Designing an antibody against a ribonuclease P protein

The target is the ribonuclease P protein component from Alphaproteobacteria: MGVIKKRRDFLAMRGAAKAHAPSFLMLARENPENGPESRLGLTVTKKLGGAVVRNRIRRRLRAAAREVFPAHAAPGTDYVLVARKAAYARNYAMLLDDMKRALLRLSRSTT

The starting antibody Fv, numbered sequentially along each chain, is: VH: QVQLVQSGAEVKKPGASVKVSCKAFGYTFIHYYMHWVRQAPGQGLEWVGWIFPDDGYTNYAQKFQGRVTMTRDTSISTAYMELSRLRSDDTAVYYCARLITGPSSDPIWGQGTMVTVSS VL: DIQMTQSPSSVSASVGDRVTIACRASESVNYHLNWYQQRPGKAPQLLIYAASYLYSGVPSRFSGSGSGTDFTLTINSLQPEDFATYYCQQDRSSSYTFGGGTKLEIK

This is the structural model for those sequences.
Amino acid sequence: MGVIKKRRDFLAMRGAAKAHAPSFLMLARENPENGPESRLGLTVTKKLGGAVVRNRIRRRLRAAAREVFPAHAAPGTDYVLVARKAAYARNYAMLLDDMKRALLRLSRSTT
Amino acid sequence: QVQLVQSGAEVKKPGASVKVSCKAFGYTFIHYYMHWVRQAPGQGLEWVGWIFPDDGYTNYAQKFQGRVTMTRDTSISTAYMELSRLRSDDTAVYYCARLITGPSSDPIWGQGTMVTVSS
Amino acid sequence: DIQMTQSPSSVSASVGDRVTIACRASESVNYHLNWYQQRPGKAPQLLIYAASYLYSGVPSRFSGSGSGTDFTLTINSLQPEDFATYYCQQDRSSSYTFGGGTKLEIK
């Protein structure tokens, strides 16, 4: 699982397939030019809170993704999680379930 | 231990229907697609379709549209495939399978169900 | 549905040989290509996923390559237990398809 770092790769998500969840919006776009490895990016905006709040949201979303994405992420695909306020405190088991469901629903729409 | 257990062999006449069951053990049934794949004697593998047990959404191979129905009962972690208007070339072993989607999603195949269609 | 064409349909080879099996898709499947081995009377077993990734527990003599429409499975030093039928399968489309299979017979 790689990491999306470049701003242009986040911008390329315009028009991507979407899955909504209480804690995030998940975007997926095929990017086979970067090889067969899937990649993950997070968008956590300042409107969600101060640095302590945003860091907790990032930590929780990254932890959930490390657990879920290896089983369900498609090859050659970039994913972005756009954080929502609920990511701060949503029950972690429910966060995992939401993320699995989002990935599996996206897999039927990205092609 | 993770496994898929299918219903027993079936013998049917042309024009009848068959319903094969597949019970999942050892994993969370609603978190994975369930696929059905068949294999006629001496022939290759043929994908029939999938169901997503969470919401019951299905997708079928074009060849089976209008003859196959896939359902599930999440309370007993069981998927079903029903094939109608059977003909002799539907004679095959029918597998349910959880197929790979990433490096941590181990594939699992049921033991297969022989369906014989003969007059 | 995406058509998957395998060649050859059968091959005879000796223990120790290098064997290659080709798979061609009717349209690009990017890296969404899996390889399976099926021994007689058994369910298929996964060998390669995402075109080139070796599945856990599969011997390193197996390798996969390609992307887009043209793919190859290679067995670098054929063993007696490799006598089986091999299938490619695409999962780029929501409607999956298998190749017709390649039967490997050991001389």

All structures and outcomes here are predicted rather than measured, and real binding may differ.

What happens if VH changes from H to Y at position 31 and from F to S at position 52? The mutant is predicted to bind far more weakly than the starting design, which remains the baseline. VH H31 hydrogen-bonds to target D97 and rests against K100, while VH F52 covers target L104. The mutant cannot be placed reliably, but a small, polar serine would plausibly leave that leucine exposed.

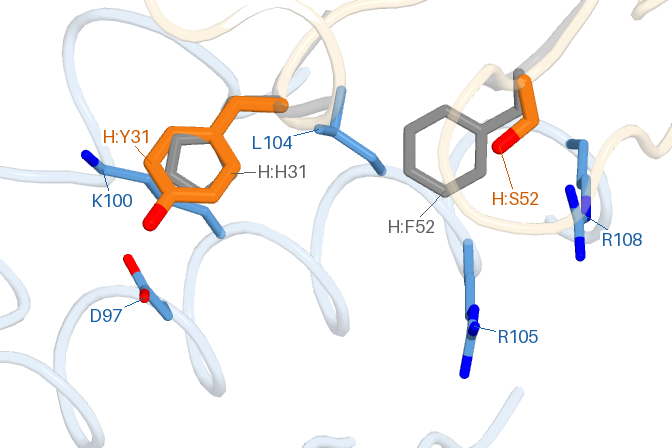
VH H to Y at position 31 and F to S at position 52 are overlaid on the baseline pose, with old side chains gray, new ones orange and target residues, including D97, K100 and L104, blue. Throughout, dashed lines are the polar contacts of just the one model drawn; the description keeps to bonds found in a majority of the models.

Can three tyrosines be replaced together, with Y to M at VH position 32, Y to F at VL position 31 and Y to M at VL position 53? Computed binding goes down sharply. In the baseline, these rings lie against target H72, target P32, G35 and P36, and target P36, respectively. No dependable pose emerges, though flexible methionines may cover histidine and proline less well than flat rings do.

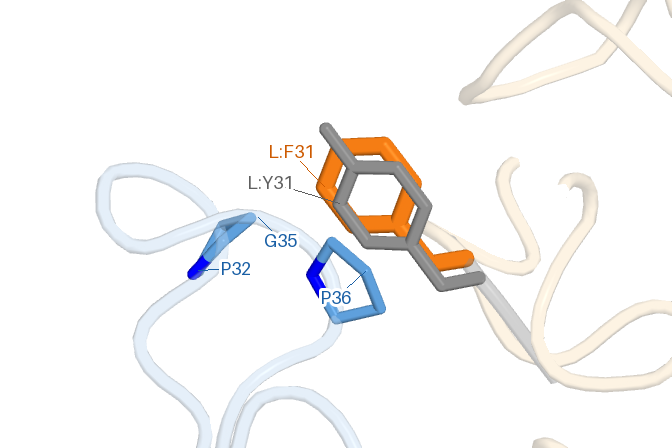
VL Y to F at position 31 is shown with target P32, G35 and P36.

What about P to F at position 103 and S to G at position 104, in the third loop of VH? The predicted effect is strongly negative. Both original residues touch target P70, and VH S104 shares a backbone hydrogen bond with it. The new contacts are uncertain, but removing a rigid proline while adding a flexible glycine could change the loop's shape.

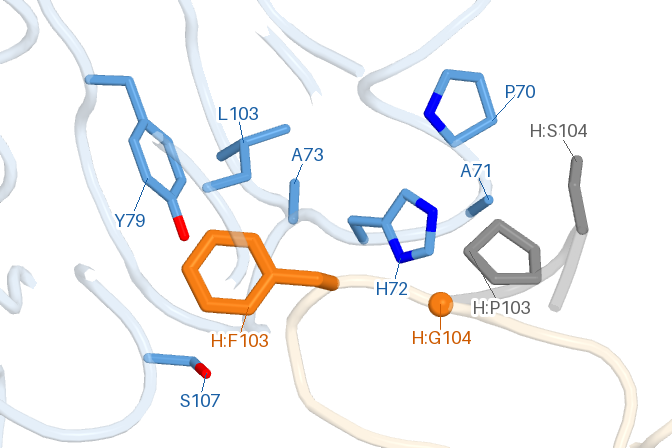
VH P to F at position 103 and S to G at position 104 are overlaid on the baseline pose near target P70, A71 and H72.

How does the design respond to T to S at VH position 101, G to A at VH position 102 and Y to Q at VL position 53? It is predicted to bind much worse, with no trustworthy pose. VH T101 and G102 originally hydrogen-bond to the backbone of target A71, and VL Y53 leans on target P36. A disturbed loop or the missing ring could be responsible.

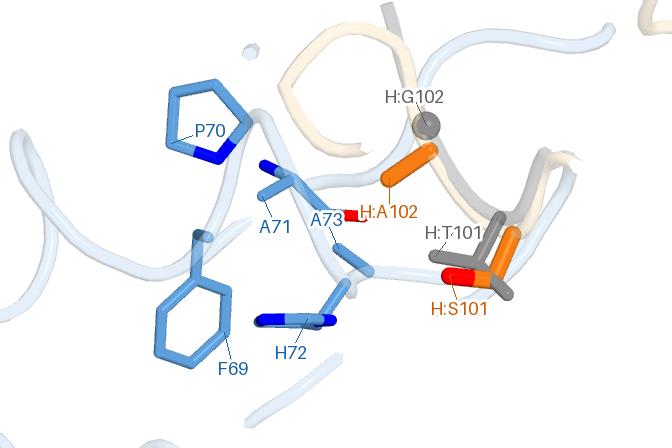
VH T to S at position 101 and G to A at position 102 are overlaid on the baseline pose beside target F69 through A73.

What follows from three VH mutations, H to Y at position 31, Y to I at position 33 and T to I at position 101? Computed binding goes up greatly, and this mutant becomes the baseline. VH Y31 keeps the hydrogen bond to target D97 and the contact with K100, and now also lies against D97. VH I101 trades a hydrogen bond to target A71 for packing against H72. VH I33 loses the tyrosine's bond to the backbone of target L104 and only grazes L104 and S107.

Elsewhere, VH F52 gains contact with target R108, VH D54 and D55 lose their salt bridges to target R105, and VH G102 loses its bond to target A71. The added packing may outweigh these losses, although no single mutation can take the credit.

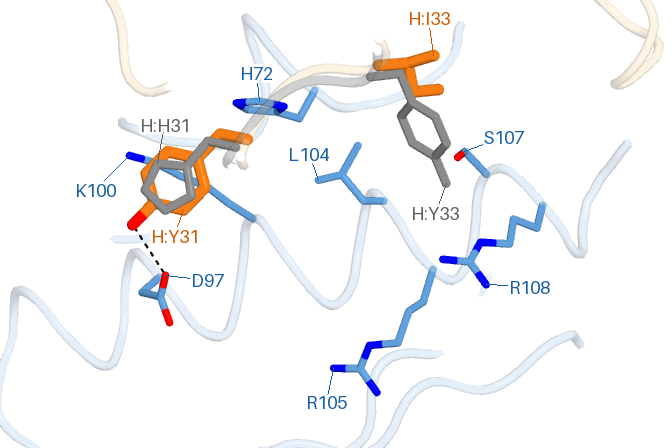
VH H to Y at position 31 and Y to I at position 33 appear with target residues including D97, K100, L104 and S107.

Is there room for larger rings, with S to W at VH position 104 and N to Y at VL position 30? The pair is predicted to diminish binding severely. VH S104 sits against target P70 and A71, while VL N30 hydrogen-bonds to target E30 and touches P32. Bulky replacements may crowd these sites, though there is no reliable pose to confirm it.

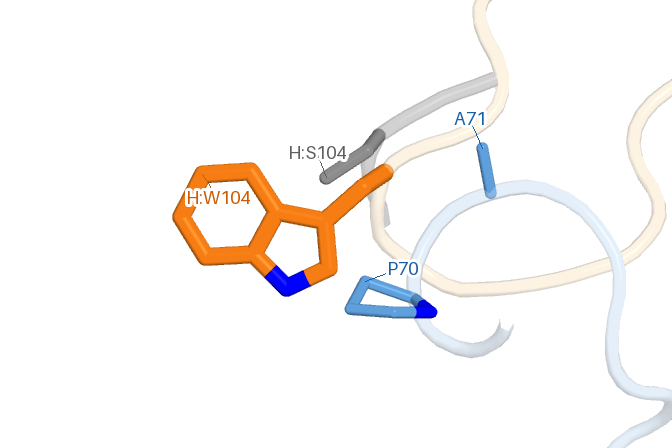
VH S to W at position 104 is shown beside target P70 and A71.

Suppose VH takes Y to E at position 31, I to A at position 33 and I to L at position 101: what then? The mutant is predicted to bind far worse, and its placement is unresolved. Glutamate would put a negative charge near target D97, where VH Y31 offers a hydrogen bond and a ring. Alanine may lose the faint contact with target L104, and leucine may fit target H72 differently.

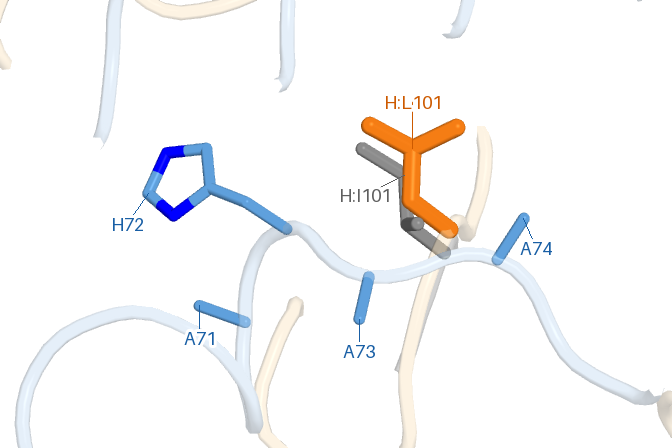
VH I to L at position 101 is shown with target A71 through A74.

Do lightly touching positions matter, as with G to V at VH position 102, S to T at VL position 93 and S to N at VL position 94? Computed binding goes down steeply. VH G102 only brushes target P70, A71 and A73, as the VL serines do target T111. Such faint contacts do not explain the result, and the new pose is uncertain. The VH loop may need glycine's small size or backbone freedom.

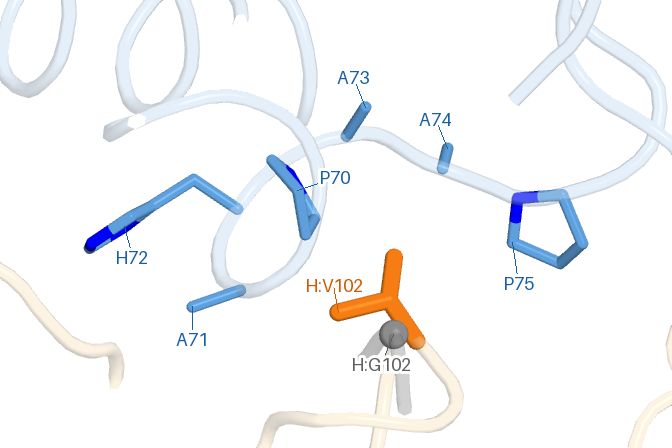
VH G to V at position 102 appears alongside target P70 through P75.

What comes of I to S at VH position 33 with R to Q at VL position 92? The predicted effect is large and negative, leaving no convincing pose. VH I33 has little contact to lose, but VL R92 forms a salt bridge with target E30. Neutral glutamine cannot replace that charge pairing, which is a plausible cause.

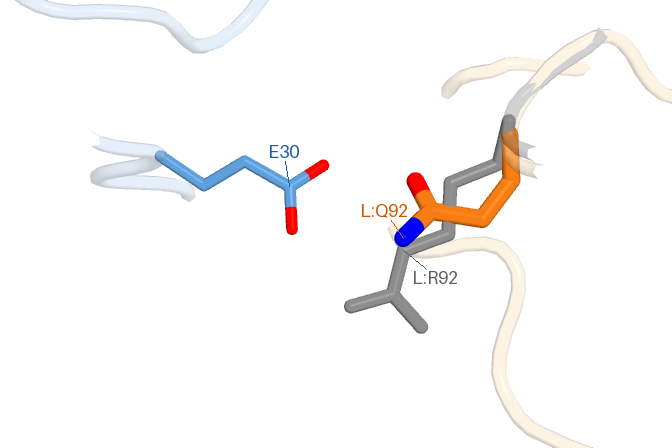
VL R to Q at position 92 is overlaid on the baseline pose near target E30.

How does I to Y at VH position 33 fare alongside H to R at VL position 32? This mutant is predicted to bind more tightly, and both mutations pass into the baseline. VH Y33 again lies against target L104 and hydrogen-bonds to its backbone. VL R32 keeps the contact with target P75 but lacks the histidine's bond to E30, and VH F52 loses its contact with target R108. The tyrosine's reach and hydroxyl seem the likelier explanation, but neither mutation is tested alone.

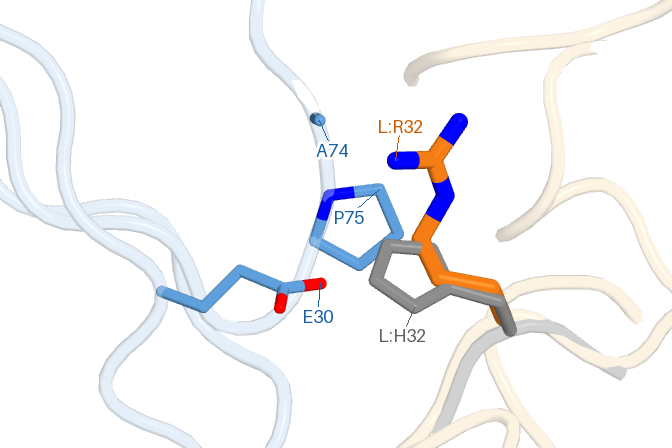
VL H to R at position 32 is shown with target E30, A74 and P75.

What is the effect of Y to R at VH positions 31 and 33, plus Y to I at VL position 31? They are predicted to diminish binding greatly. VH R31 loses the bond to target D97 and, while still touching K100, brings like charges together. VH R33 hydrogen-bonds to target S107 instead of holding L104. VL I31 reaches target P36 but no longer P32 or G35. Repulsion and lost ring packing probably both contribute.

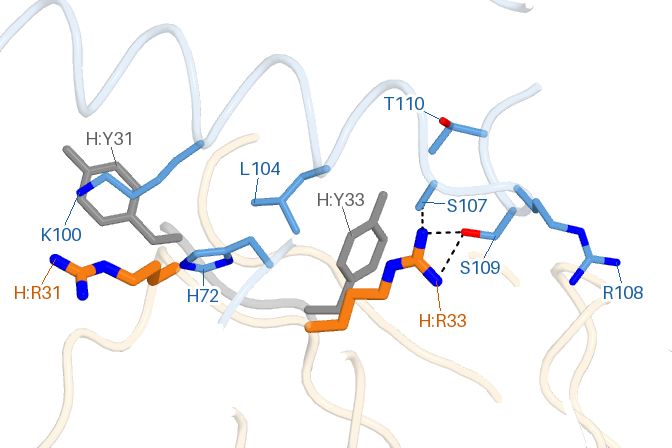
VH Y to R at positions 31 and 33 appears with target residues including K100, L104 and S107.

Where does the design go with F to Y at VH position 52, S to K at VH position 105 and R to Y at VL position 32? It is predicted to bind much more weakly. In the baseline, VH F52 meets target L104, VH S105 hydrogen-bonds to the backbone of target A71, and VL R32 meets target P75. The mutant's arrangement is unclear, but a long lysine seems ill suited to the serine's close fit.

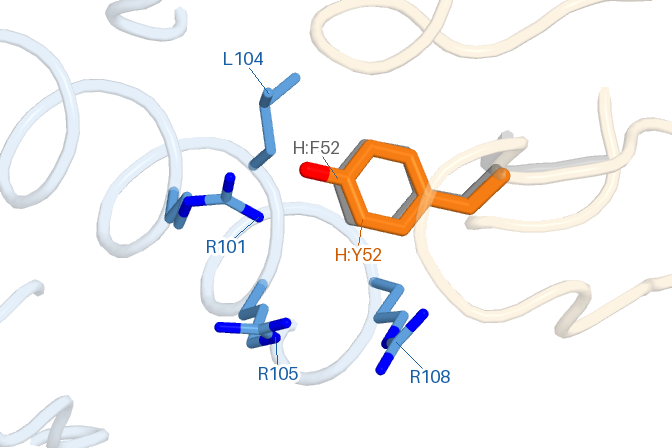
VH F to Y at position 52 is overlaid on the baseline pose near target R101, L104, R105 and R108.

What if Y to F at VH position 57 joins A to K at VL position 50 and R to V at VL position 92? Computed binding goes far down, and no pose is well supported. Phenylalanine could preserve the ring contact with target R108. However, lysine may not fit where VL A50 meets target P75, and valine cannot form the salt bridge to target E30.

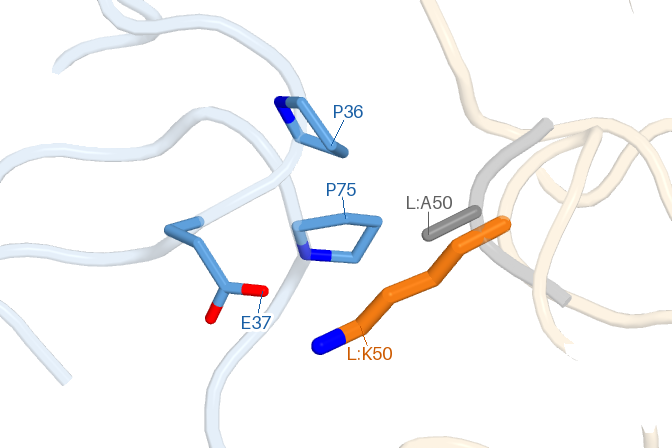
VL A to K at position 50 is shown with target P36, E37 and P75.

How do Y to F at position 32 and D to I at position 55 play out in VH? The predicted effect is heavily negative. VH Y32 rests on target H72, and VH D55 pairs with target R108. The new contacts cannot be read with confidence, but losing that negative charge is a plausible cost, and the tyrosine's hydroxyl may matter too.

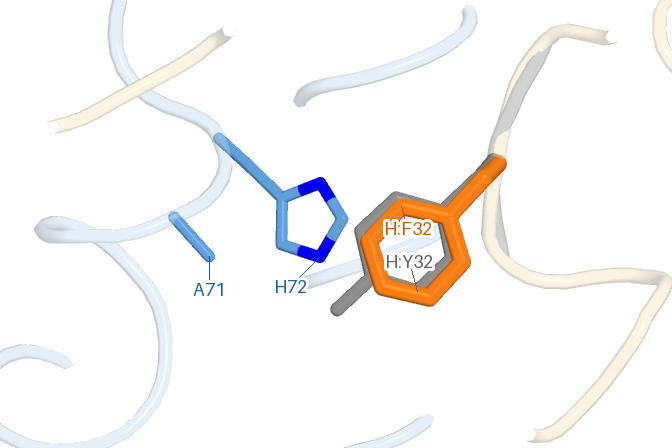
VH Y to F at position 32 is overlaid on the baseline pose beside target A71 and H72.

What results from I to P at VH position 100, P to L at VH position 103 and N to G at VL position 30? The mutant is predicted to bind far worse. VH L103 gains contact with target E37 and a backbone bond to P70. VH S104 adds a bond to target P70 but leaves A71, and VL R32 reaches target A74. VL G30, however, loses the bond to target E30 and scarcely meets P32. That loss may outweigh the gains, or proline may strain the loop at VH position 100, where neither residue steadily touches the target.

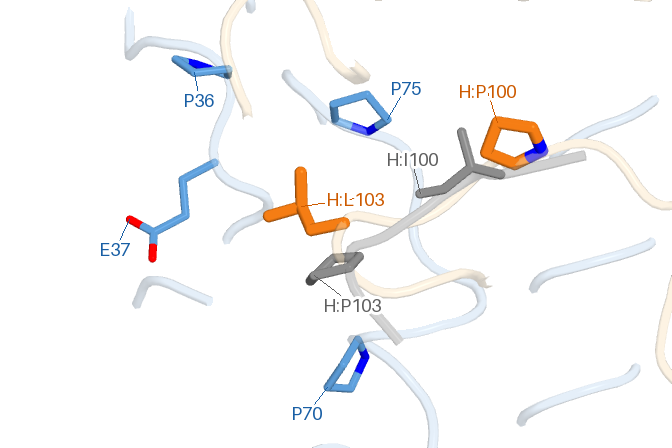
VH P to L at position 103 and I to P at position 100 appear with target P36, E37, P70 and P75.

Does VL accommodate N to D at position 30 and S to G at position 52? These mutations are predicted to diminish binding sharply, and the pose becomes doubtful. VL S52 only skims target P36, whereas VL N30 hydrogen-bonds to target E30. Aspartate has a similar shape to asparagine but replaces its donor group with a negative charge, which would likely repel the glutamate.

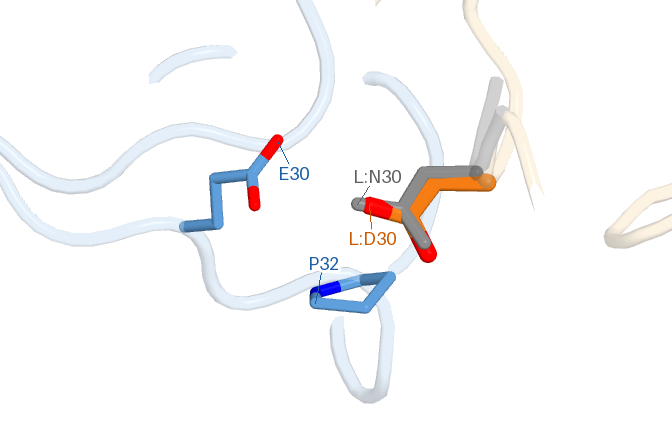
VL N to D at position 30 is overlaid on the baseline pose near target E30 and P32.

What do L to S at VH position 99, P to F at VH position 103 and Y to K at VL position 53 do together? Computed binding goes down by a wide margin. VH position 99 has no stable target contact either way, and VH F103, like the proline, only grazes target P70. VL K53 loses contact with target P36, and the unchanged VH S104 lets go of target P70 and A71, suggesting that the loop has shifted.

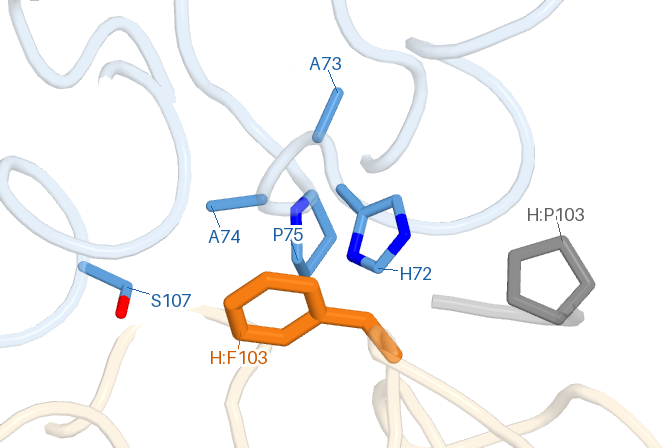
VH P to F at position 103 is shown near target H72 through P75 and S107, with the baseline binder overlaid on the mutant's pose.

The best design overall carries H to Y at VH position 31, T to I at VH position 101 and H to R at VL position 32, with VH position 33 back at its original tyrosine. It is predicted to bind far more tightly than the starting design.

Its sequence is: VH: QVQLVQSGAEVKKPGASVKVSCKAFGYTFIYYYMHWVRQAPGQGLEWVGWIFPDDGYTNYAQKFQGRVTMTRDTSISTAYMELSRLRSDDTAVYYCARLIIGPSSDPIWGQGTMVTVSS VL: DIQMTQSPSSVSASVGDRVTIACRASESVNYRLNWYQQRPGKAPQLLIYAASYLYSGVPSRFSGSGSGTDFTLTINSLQPEDFATYYCQQDRSSSYTFGGGTKLEIK

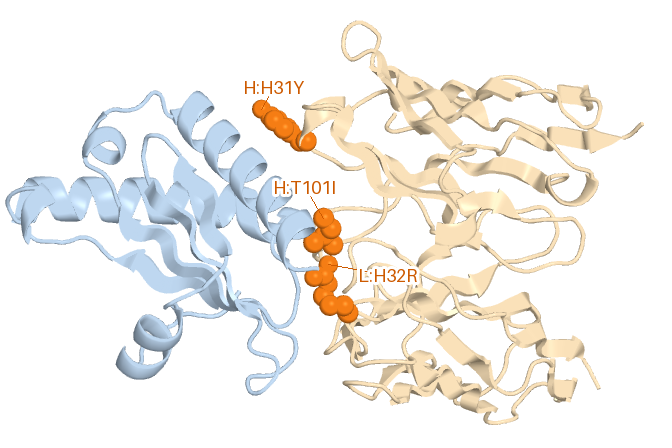
The whole final complex is shown with the target pale blue, the binder pale orange and the side chains that differ from the start as orange spheres.

Because every mutant combines mutations, the preferences at single positions are inferences. Along the target helix from D97 to R108, the predictions favor rings and negative charges. VH Y31 meets target D97 and K100, VH Y33 and F52 cover target L104, and VH W50 and Y57 lie against target R108. VH D54 pairs with target R101 and R105 in the final model, and VH D55 with target R108.

Around target P70 to H72, they favor aromatic VH Y32 and hydrophobic VH I101 against the histidine, with glycine kept at VH position 102 and small VH S104 and S105 bonding to the target backbone. On the target's loops, they favor VL Y31 and Y53 against P36, and VL R32 and a small VL A50 against P75. Target E30 is best matched by a hydrogen-bond donor at VL N30 and a positive charge at VL R92.

The predictions disfavor combinations that remove the contacting rings or salt bridges, put a charge at VH position 31, place an acid beside target E30, or crowd or reshape the third loop of VH.